Target, an acyl-ACP thioesterase (possibly a single domain of it): MMKWAEVRELYPNKFIKFEVLDYNTIDNKRHVNDIAIIKVINDGKEAMKEFSLCKEGQFVYSTKNEQIAIEVVKYIGIRRSS

Starting binder, an antibody Fv with heavy and light variable domains: VH: EVQLVQSGAEVKKPGESLKISCKGSGYSFTSYRIGWVRQMPGKGLEWMGIINPSNSDARYSPSFQGQVTISADKSISTAYLQWSSLKASDTAMYYCARYDFNDSAFDFWGQGTLVTVSS VL: DIQMTQSPSSLSASVGDRVTITCRASQSVGSKLNWYQQKPGKAPKLLIYAASKLQSGVPSRFSGSGSGTDFTLTISSLQPEDFATYYCQQDLFTPSTFGQGTKVEVK

Predicted complex (target, then binder):
Amino acid sequence: MMKWAEVRELYPNKFIKFEVLDYNTIDNKRHVNDIAIIKVINDGKEAMKEFSLCKEGQFVYSTKNEQIAIEVVKYIGIRRSS
Amino acid sequence: EVQLVQSGAEVKKPGESLKISCKGSGYSFTSYRIGWVRQMPGKGLEWMGIINPSNSDARYSPSFQGQVTISADKSISTAYLQWSSLKASDTAMYYCARYDFNDSAFDFWGQGTLVTVSS
Amino acid sequence: DIQMTQSPSSLSASVGDRVTITCRASQSVGSKLNWYQQKPGKAPKLLIYAASKLQSGVPSRFSGSGSGTDFTLTISSLQPEDFATYYCQQDLFTPSTFGQGTKVEVK
């Protein structure tokens, strides 16, 4: 389990499939603090496949993102940034 | 002094329910996650899952998802592992361990709870 | 899941021997690799975390090295209390996974 900043240092220019373990909610967005890595992905095509397989609480983001902020929705609607 | 004290050994029959406990003391209980580790007789260690006692967020290994429930009662500094219907294959030693997020390691362990399930 | 393979599965050694145990991950786990000692009838005890960092209270004869996929636990001069089973654990990926263990026995 680790912070997003540490993941970025270990895996620059990669896609990460992860579970969000801890976040702060500010202005209806969840700012991710702690994650558990499920998979490190090199290829954008595979990243899109893995995103389509995400369960609730799972996400795929590129480590090019300095920070991860997830829109809070009342129903289903997990989003990603790249 | 950090301590994790587990409930006593259990002898059960298949189909019975069971809830075992792990009480933490000597530290801020809600500041650390608690993991559960299975060790079948003569076998190695298996990571079952982990809980954040501050918010009761439990995460499971896929091998144990739906097979057990991990919970915590932070008011009494206690984590739990429970089965709704035990199987003979659940016979094992079960450890709780304190997870240090900064070190990514289990730094303190309970003494273990032996669960025996037989006809 | 990340498979952790320890070598050897068991070894016989004498007091004073240098003992080396290896752990191989099925893919890179960076430095998120821990070593535990377990004596018969006892809970595991953390020895090494972050591949090479010695836990408080652990004797300096224990050391860890490696990164990525290949890791080594070394006991520089085996003592009588060091006969035990040793486990590696990766904690980079969920689920966290342990190696199958290495039993260090009296020769």
């Amino acid at each position: 389990m680790m912070k997003w900043a540490e993941v970025r240092e270990l895996y620059p220019n990669k896609f990460i499939k992860f579970e969000v373990l801890d976040y702060n909610t500010i202005d209806n967005k969840r700012h991710v603090n702690d994650i558990a890595i499920i998979k490190v992905i090199n290829d954008g095509k595979e990243a899109m496949k893995e995103f389509s397989l995400c369960k609730e609480g799972q996400f795929v983001y590129s480590t090019k993102n300095e920070q991860i902020a997830i829109e809070v929705v009342k129903y289903i609607g997990i989003r990603r940034s790249s | 002094e950090v301590q994790l004290v587990q409930s006593g050994a259990e002898v059960k029959k298949p189909g019975e329910s069971l809830k075992i406990s792990c009480k933490g003391s000597g530290y801020s209980f809600t500041s650390y996650r608690i993991g559960w580790v299975r060790q079948m007789p003569g076998k190695g260690l298996e990571w079952m899952g982990i809980i954040n006692p501050s918010n009761s967020d439990a995460r499971y290994s896929p091998s144990f998802q739906g097979q057990v429930t991990i919970s915590a009662d932070k008011s009494i500094s206690t984590a739990y592992l429970q089965w709704s219907s035990l199987k003979a294959s659940d016979t094992a030693m079960y450890y709780c361990a304190r997870y240090d997020f900064n070190d990514s390691a289990f730094d303190f362990w309970g003494q273990g709870t032996l669960v025996t399930v037989s006809s | 899941d990340i498979q952790m393979t320890q070598s050897p599965s068991s070894l016989s050694a004498s007091v004073g021997d240098r003992v080396t145990i290896t752990c191989r991950a099925s893919q890179s786990v960076g430095s998120k690799l821990n070593w535990y000692q377990q004596k018969p009838g006892k809970a595991p005890k953390l020895l090494i975390y972050a591949a090479s960092k010695l836990q408080s209270g652990v004797p300096s004869r224990f050391s860890g090295s490696g990164s990525g996929t290949d890791f080594t636990l070394t006991i520089s001069s085996l003592q009588p209390e060091d006969f035990a089973t040793y486990y590696c654990q990766q904690d980079l990926f969920t689920p966290s996974t342990f190696g199958q263990g290495t039993k260090v026995e009296v020769k």

The site combines the target's opening loop (Met1 to Lys3), helical Glu6, loop residues Tyr11 and Gly57, and strand residues within Glu19 to Tyr23 and Asp34 to Val40. Numbering runs sequentially along each chain shown, without an antibody numbering scheme, and binder residues are always marked heavy or light. All structures and outcomes here are computed, so each statement about binding is a prediction drawn from a modeled interface.

At the start, target Met1 is surrounded by heavy Arg33, Ile50, Tyr99, Phe101 and Ser104 and light Asp91. CDR-H2 reaches the target's Glu19 to Leu21, while CDR-L3 lies along its Ala36 to Val40. Each candidate is compared with the parent sequence, the best design up to that point.

The first candidate carries heavy S104E, in CDR-H3, and predicted binding is reduced. Serine donates a hydrogen bond to the backbone of target Met1, whereas glutamate only grazes Met1 and Met2. Heavy Tyr99 also loses its bond to Met1. The light chain gains a few contacts, but these apparently cannot make up for the disturbance caused by a longer, charged side chain.

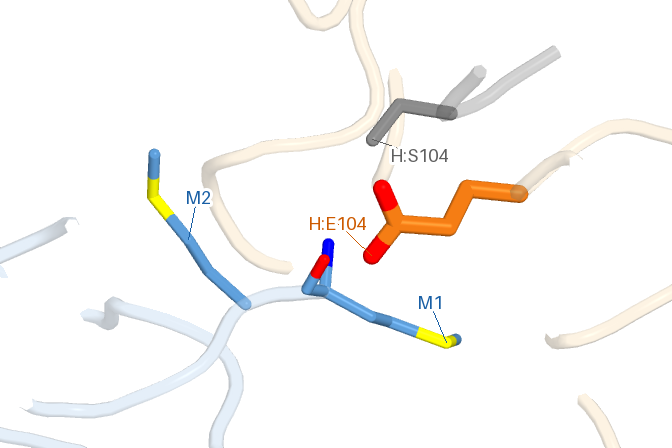
Heavy S104E beside target Met1 and Met2, with the old side chain in gray, the new one in orange and target residues in blue. The close-ups each come from a single predicted structure, whose polar contacts are dashed; the discussion ignores those that don't recur across predictions.

Heavy Y99L, also in CDR-H3, is predicted to impair binding severely. Tyrosine rests against target Met1 and hydrogen-bonds to its backbone. Leucine keeps the hydrophobic character but has neither the ring nor the hydroxyl, which may explain the loss. The candidate cannot be placed reliably on the target, so its new contacts are unknown.

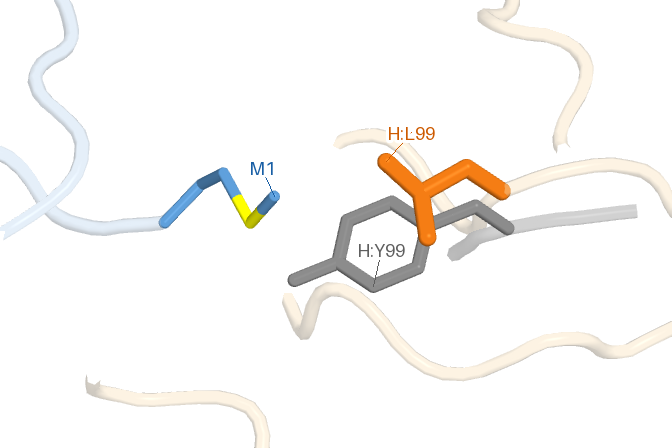
Heavy Y99L with target Met1.

With heavy R59Q in CDR-H2, predicted binding is reduced. Arginine forms a salt bridge with target Glu19, hydrogen-bonds to the Val20 backbone and lies against Leu21. Glutamine still touches Leu21 and bonds to Glu19, but the charge pairing and the Val20 bond disappear. So do the bond from heavy Tyr99 to target Met1 and the salt bridge from light Lys32 to target Glu6. Arginine's reach and charge probably help seat the whole Fv.

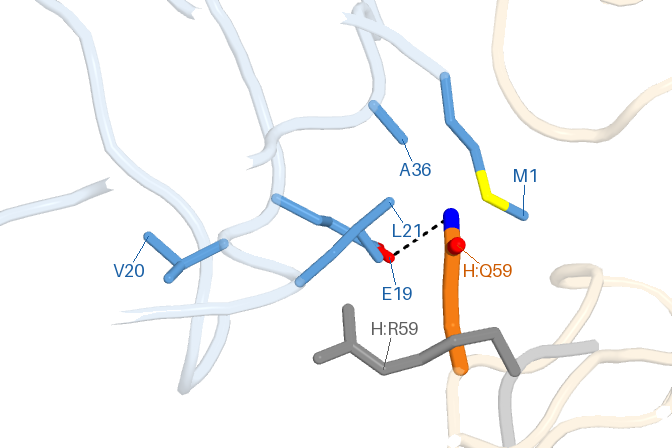
Heavy R59Q among target Met1, Glu19, Val20, Leu21 and Ala36.

Heavy Y99R is predicted to impair binding. Arginine can donate hydrogen bonds, but it replaces the ring beside target Met1 with a flexible, charged group, and the modeled complex is too uncertain to interpret. Taken with the leucine result, this suggests that the position needs tyrosine's combination of a flat surface and a polar tip.

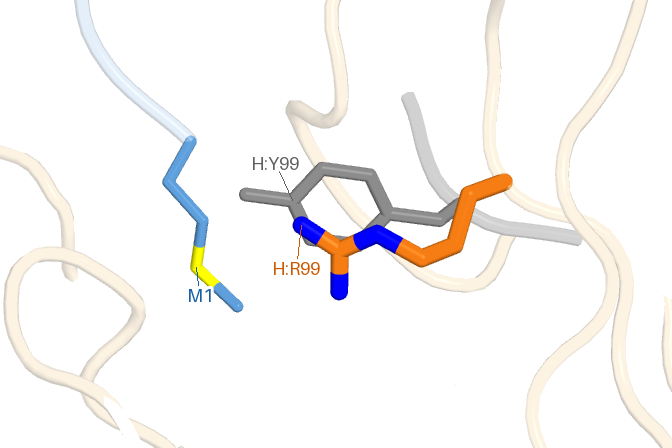
Heavy Y99R with target Met1.

Heavy I50V, in CDR-H2, leaves predicted binding essentially unchanged. Valine is one carbon smaller than isoleucine and still touches target Met1, so either branched hydrophobic residue seems adequate. Light Phe93 loses contact with target Lys39 at no evident cost. The parent sequence stays as it is.

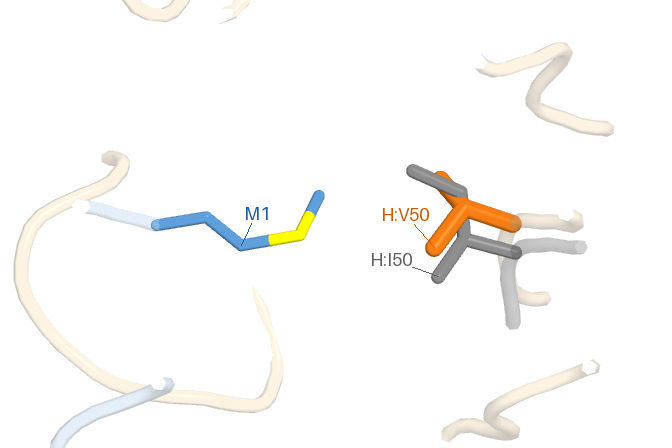
Heavy I50V next to target Met1.

Predicted binding is sharply reduced by heavy F106L, at the base of CDR-H3. This phenylalanine has no persistent contact with the target, yet the leucine candidate yields no trustworthy binding arrangement. Interface contacts do not explain the result. An aromatic residue here commonly supports the loop and the junction between heavy and light domains, so the effect may be indirect.

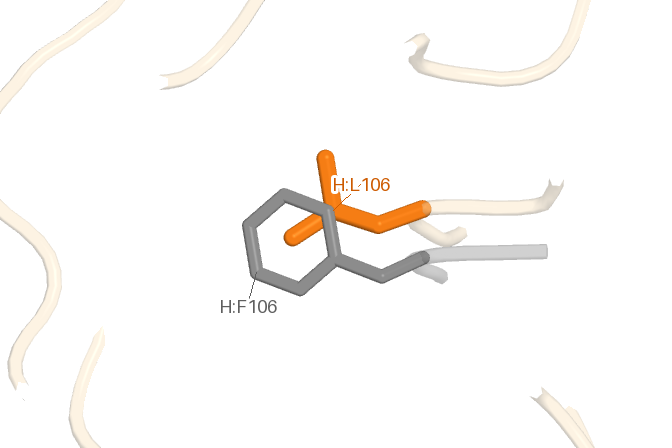
Heavy F106L, with no target residue near enough to be drawn.

Heavy D57M, in CDR-H2, is predicted to improve binding. Aspartate only brushes target Leu21, while methionine settles against Val20, Leu21 and Tyr23. A flexible nonpolar side chain plausibly suits this hydrophobic patch better than a carboxylate, especially with acidic Asp22 nearby. Heavy Asn55 gains a hydrogen bond to that aspartate, and heavy Arg33 now touches target Asp34. In exchange, heavy Arg59 loses its salt bridge to target Glu19, though it stays in contact, and light Leu92 loosens from target Met2 and Tyr11. This candidate becomes the parent sequence.

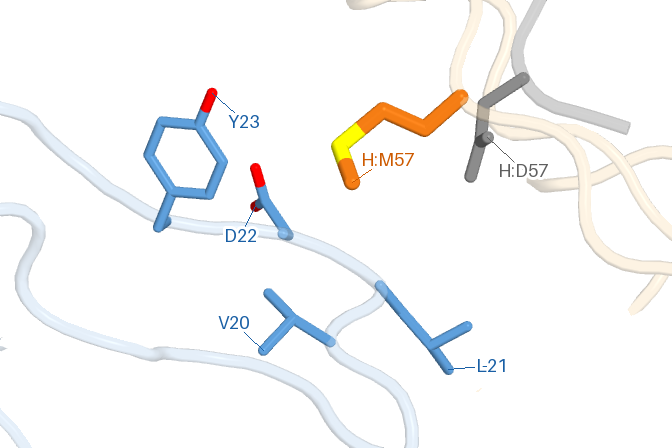
Heavy D57M alongside target Val20, Leu21, Asp22 and Tyr23.

On this background, light F93Y in CDR-L3 reduces predicted binding. Both rings lie against target Ile37 and Val40, and the only contact lost is a distant one, between heavy Arg33 and target Asp34. The contacts offer little explanation, although the added hydroxyl finds no hydrogen-bond partner on the target and may be unwelcome on this nonpolar surface.

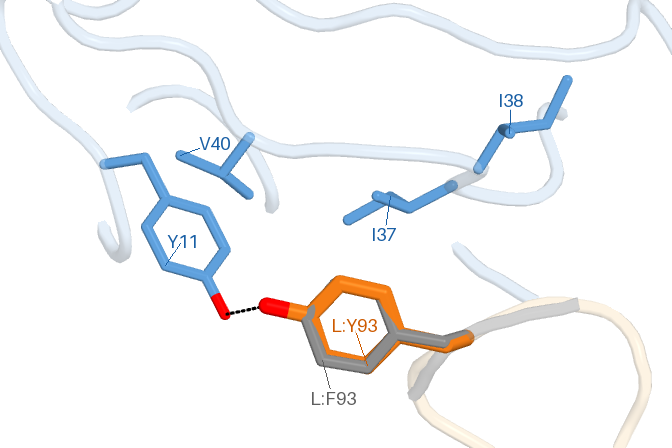
Light F93Y with target Tyr11, Ile37, Ile38 and Val40.

The mutation heavy I50P is predicted to impair binding. Unlike isoleucine or valine, proline keeps no lasting contact with target Met1. Heavy Arg33 and Asp103 pick up contacts with Met1, but heavy Tyr99 loses its hydrogen bond there, and heavy Phe101 slips off Met1 and Met2. Proline's restricted backbone and missing amide hydrogen may distort this wall of the pocket.

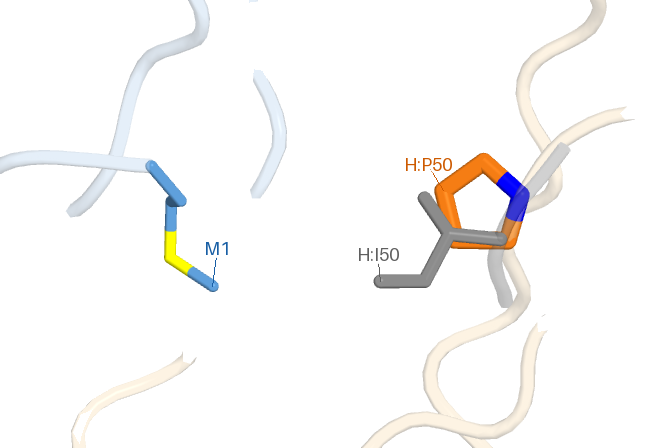
Heavy I50P near target Met1.

With heavy F101L in CDR-H3, predicted binding is about unchanged. Phenylalanine spans target Met1, Met2, Lys3 and Asp34, whereas leucine touches only Met1, and heavy Arg33 also loses contact with target Asp34. Covering Met1 may therefore be the main job of this position, with the wider contacts adding little. The parent sequence keeps phenylalanine.

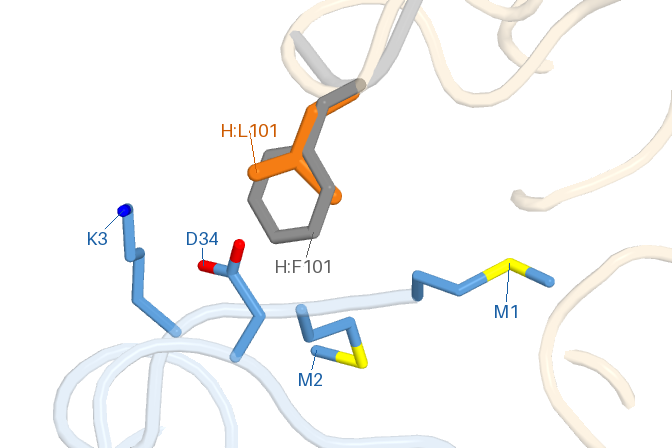
Heavy F101L with target Met1, Met2, Lys3 and Asp34.

At the same position, heavy F101Y reduces predicted binding. Tyrosine retains the phenylalanine contacts and adds a hydrogen bond to the backbone of target Lys3. However, light Lys32 loses its salt bridge to target Glu6, and heavy Arg33 its contact with target Asp34. The leucine candidate tolerates the latter loss, making the salt bridge the likelier cause. A new hydrogen bond has to be weighed against what it displaces.

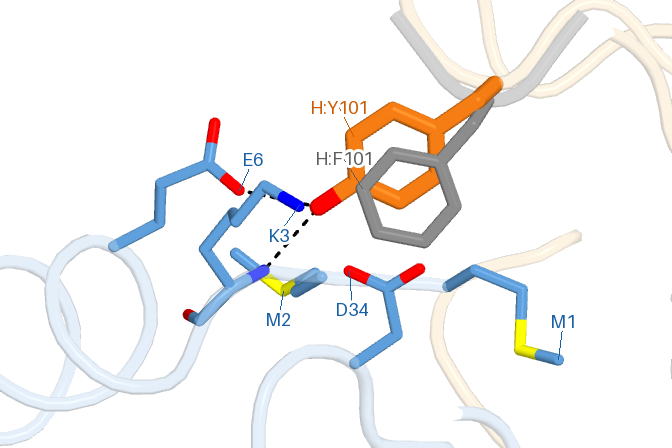
Heavy F101Y among target Met1, Met2, Lys3, Glu6 and Asp34.

Light D91S, in CDR-L3, is predicted to impair binding greatly. Aspartate holds the backbone of target Met1 through both its own main chain and its side chain. Serine preserves only the main-chain bond, and nothing else is lost, which points to the carboxylate. Because Met1 begins the modeled chain, attraction to its amino terminus may contribute, a feature that could differ in a longer protein.

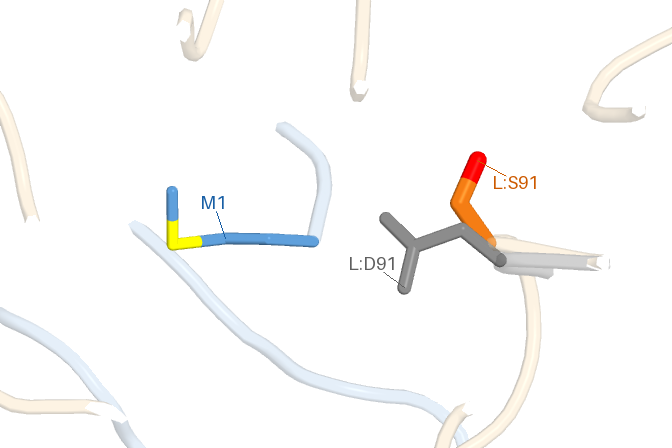
Light D91S beside target Met1.

Predicted binding is reduced with light F93L. Leucine keeps the contact with target Ile37 but no longer reaches Val40. Since tyrosine also fares worse here, the patch seems to prefer a side chain that is both broad and wholly nonpolar.

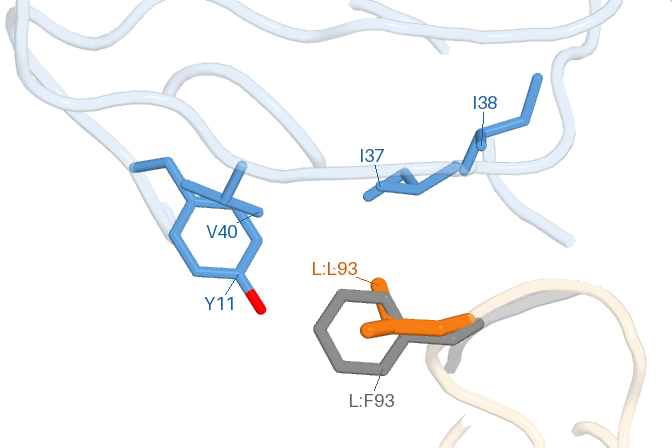
Light F93L with target Tyr11, Ile37, Ile38 and Val40.

Light L92N, in CDR-L3, improves predicted binding. In the current parent sequence, leucine makes only glancing contact with target Met2, Tyr11 and Ile37. Asparagine, similar in size but polar, forms a hydrogen bond to Tyr11. That defined interaction appears to be worth more than loose hydrophobic contact, even though heavy Met57 draws away from target Val20 and heavy Arg33 sits less snugly against target Asp34. The mutation joins heavy D57M in the parent sequence.

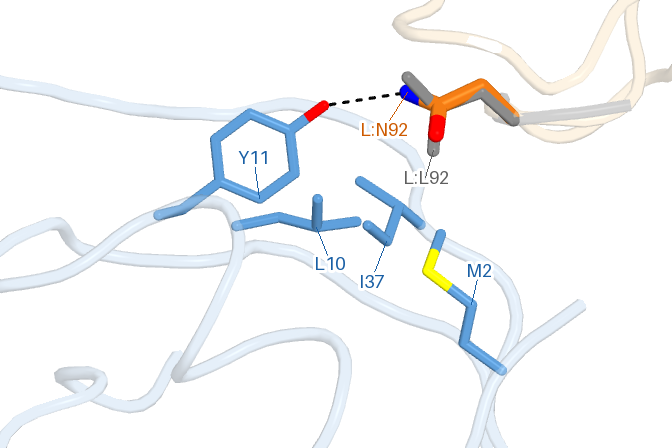
Light L92N with target Met2, Leu10, Tyr11 and Ile37.

With heavy R33Y in CDR-H1, predicted binding is improved. Arginine touches target Met1 and, in this parent sequence, forms a salt bridge with Asp34. Tyrosine keeps the Met1 contact, hydrogen-bonds to Asp34 and lays its ring against both Asp34 and Leu21. Heavy Asn52 and Asn55 gain hydrogen bonds to the target's Leu21 backbone, and heavy Met57 regains target Val20. The ring probably fills the space between Met1 and Leu21 while helping CDR-H2 settle onto the strand. This mutation is carried forward too.

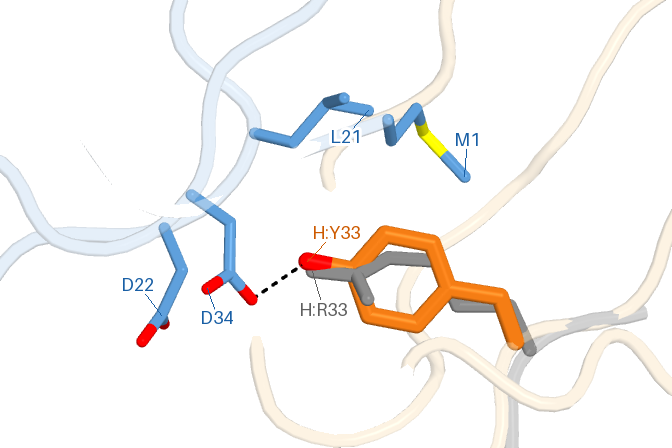
Heavy R33Y among target Met1, Leu21, Asp22 and Asp34.

Heavy R59Y is predicted to impair binding strongly. By now arginine has no salt bridge to target Glu19, but it still lies along Glu19 and Leu21 and bonds to the Val20 backbone. The tyrosine candidate has no dependable modeled placement. Together with the glutamine result, this suggests that a long, flexible, positively charged donor is hard to replace with either a shorter amide or a rigid ring.

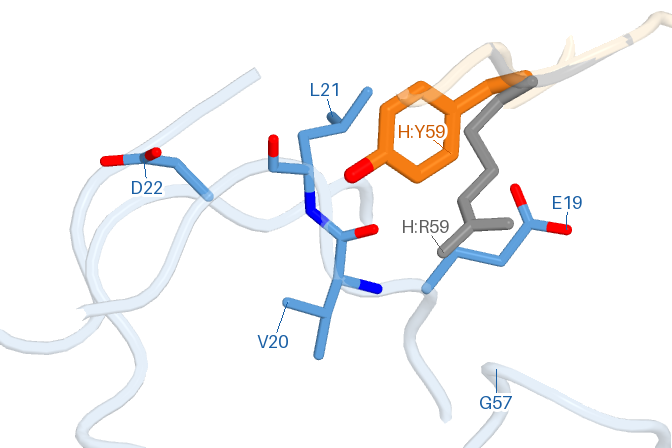
Heavy R59Y overlaid on the parent sequence's pose, with target Glu19, Val20, Leu21, Asp22 and Gly57.

The best design combines heavy R33Y/D57M with light L92N. Its predicted binding is greatly improved over the start, and its interface is modeled with confidence.

Final sequence: VH: EVQLVQSGAEVKKPGESLKISCKGSGYSFTSYYIGWVRQMPGKGLEWMGIINPSNSMARYSPSFQGQVTISADKSISTAYLQWSSLKASDTAMYYCARYDFNDSAFDFWGQGTLVTVSS VL: DIQMTQSPSSLSASVGDRVTITCRASQSVGSKLNWYQQKPGKAPKLLIYAASKLQSGVPSRFSGSGSGTDFTLTISSLQPEDFATYYCQQDNFTPSTFGQGTKVEVK

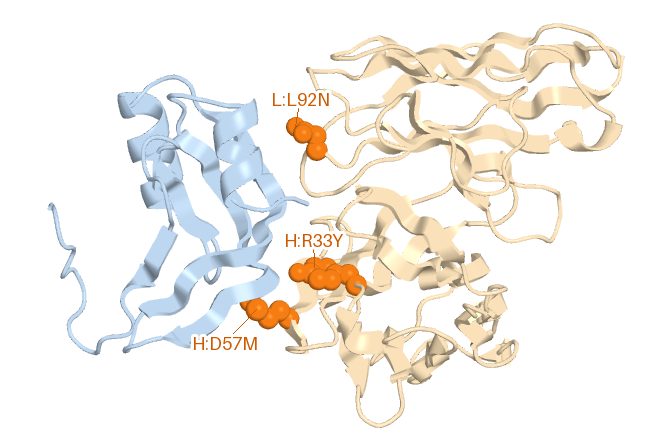
The whole final complex, with the target in pale blue, the binder in pale orange and the side chains that differ from the start as orange spheres.

For this target, the predictions favor a binder that encloses Met1, covering its side chain and hydrogen-bonding to its backbone. That means aspartate at light 91, tyrosine at heavy 99, isoleucine or valine at heavy 50, and phenylalanine or leucine at heavy 101. Serine is preferred to glutamate at heavy 104, and phenylalanine should stay at heavy 106, probably as structural support.

Along the target's Glu19 to Tyr23 strand, they favor methionine at heavy 57 over the hydrophobic patch, arginine at heavy 59 reaching the Val20 backbone, and tyrosine at heavy 33 linking Leu21 with Met1 and Asp34. Heavy Asn52 and Asn55 add hydrogen bonds there. On the other side, target Tyr11 suits a polar partner such as asparagine at light 92, while Ile37 and Val40 suit phenylalanine at light 93. Light Thr94 pairs with the target's Ile37 backbone and light Lys32 with its Glu6, although neither is mutated in these candidates.

The predictions argue against removing the side-chain hydrogen bonds to the Met1 backbone, putting proline at heavy 50, swapping heavy Arg59 for glutamine or tyrosine, shrinking light Phe93, or adding a hydroxyl to the ring at light 93 or heavy 101.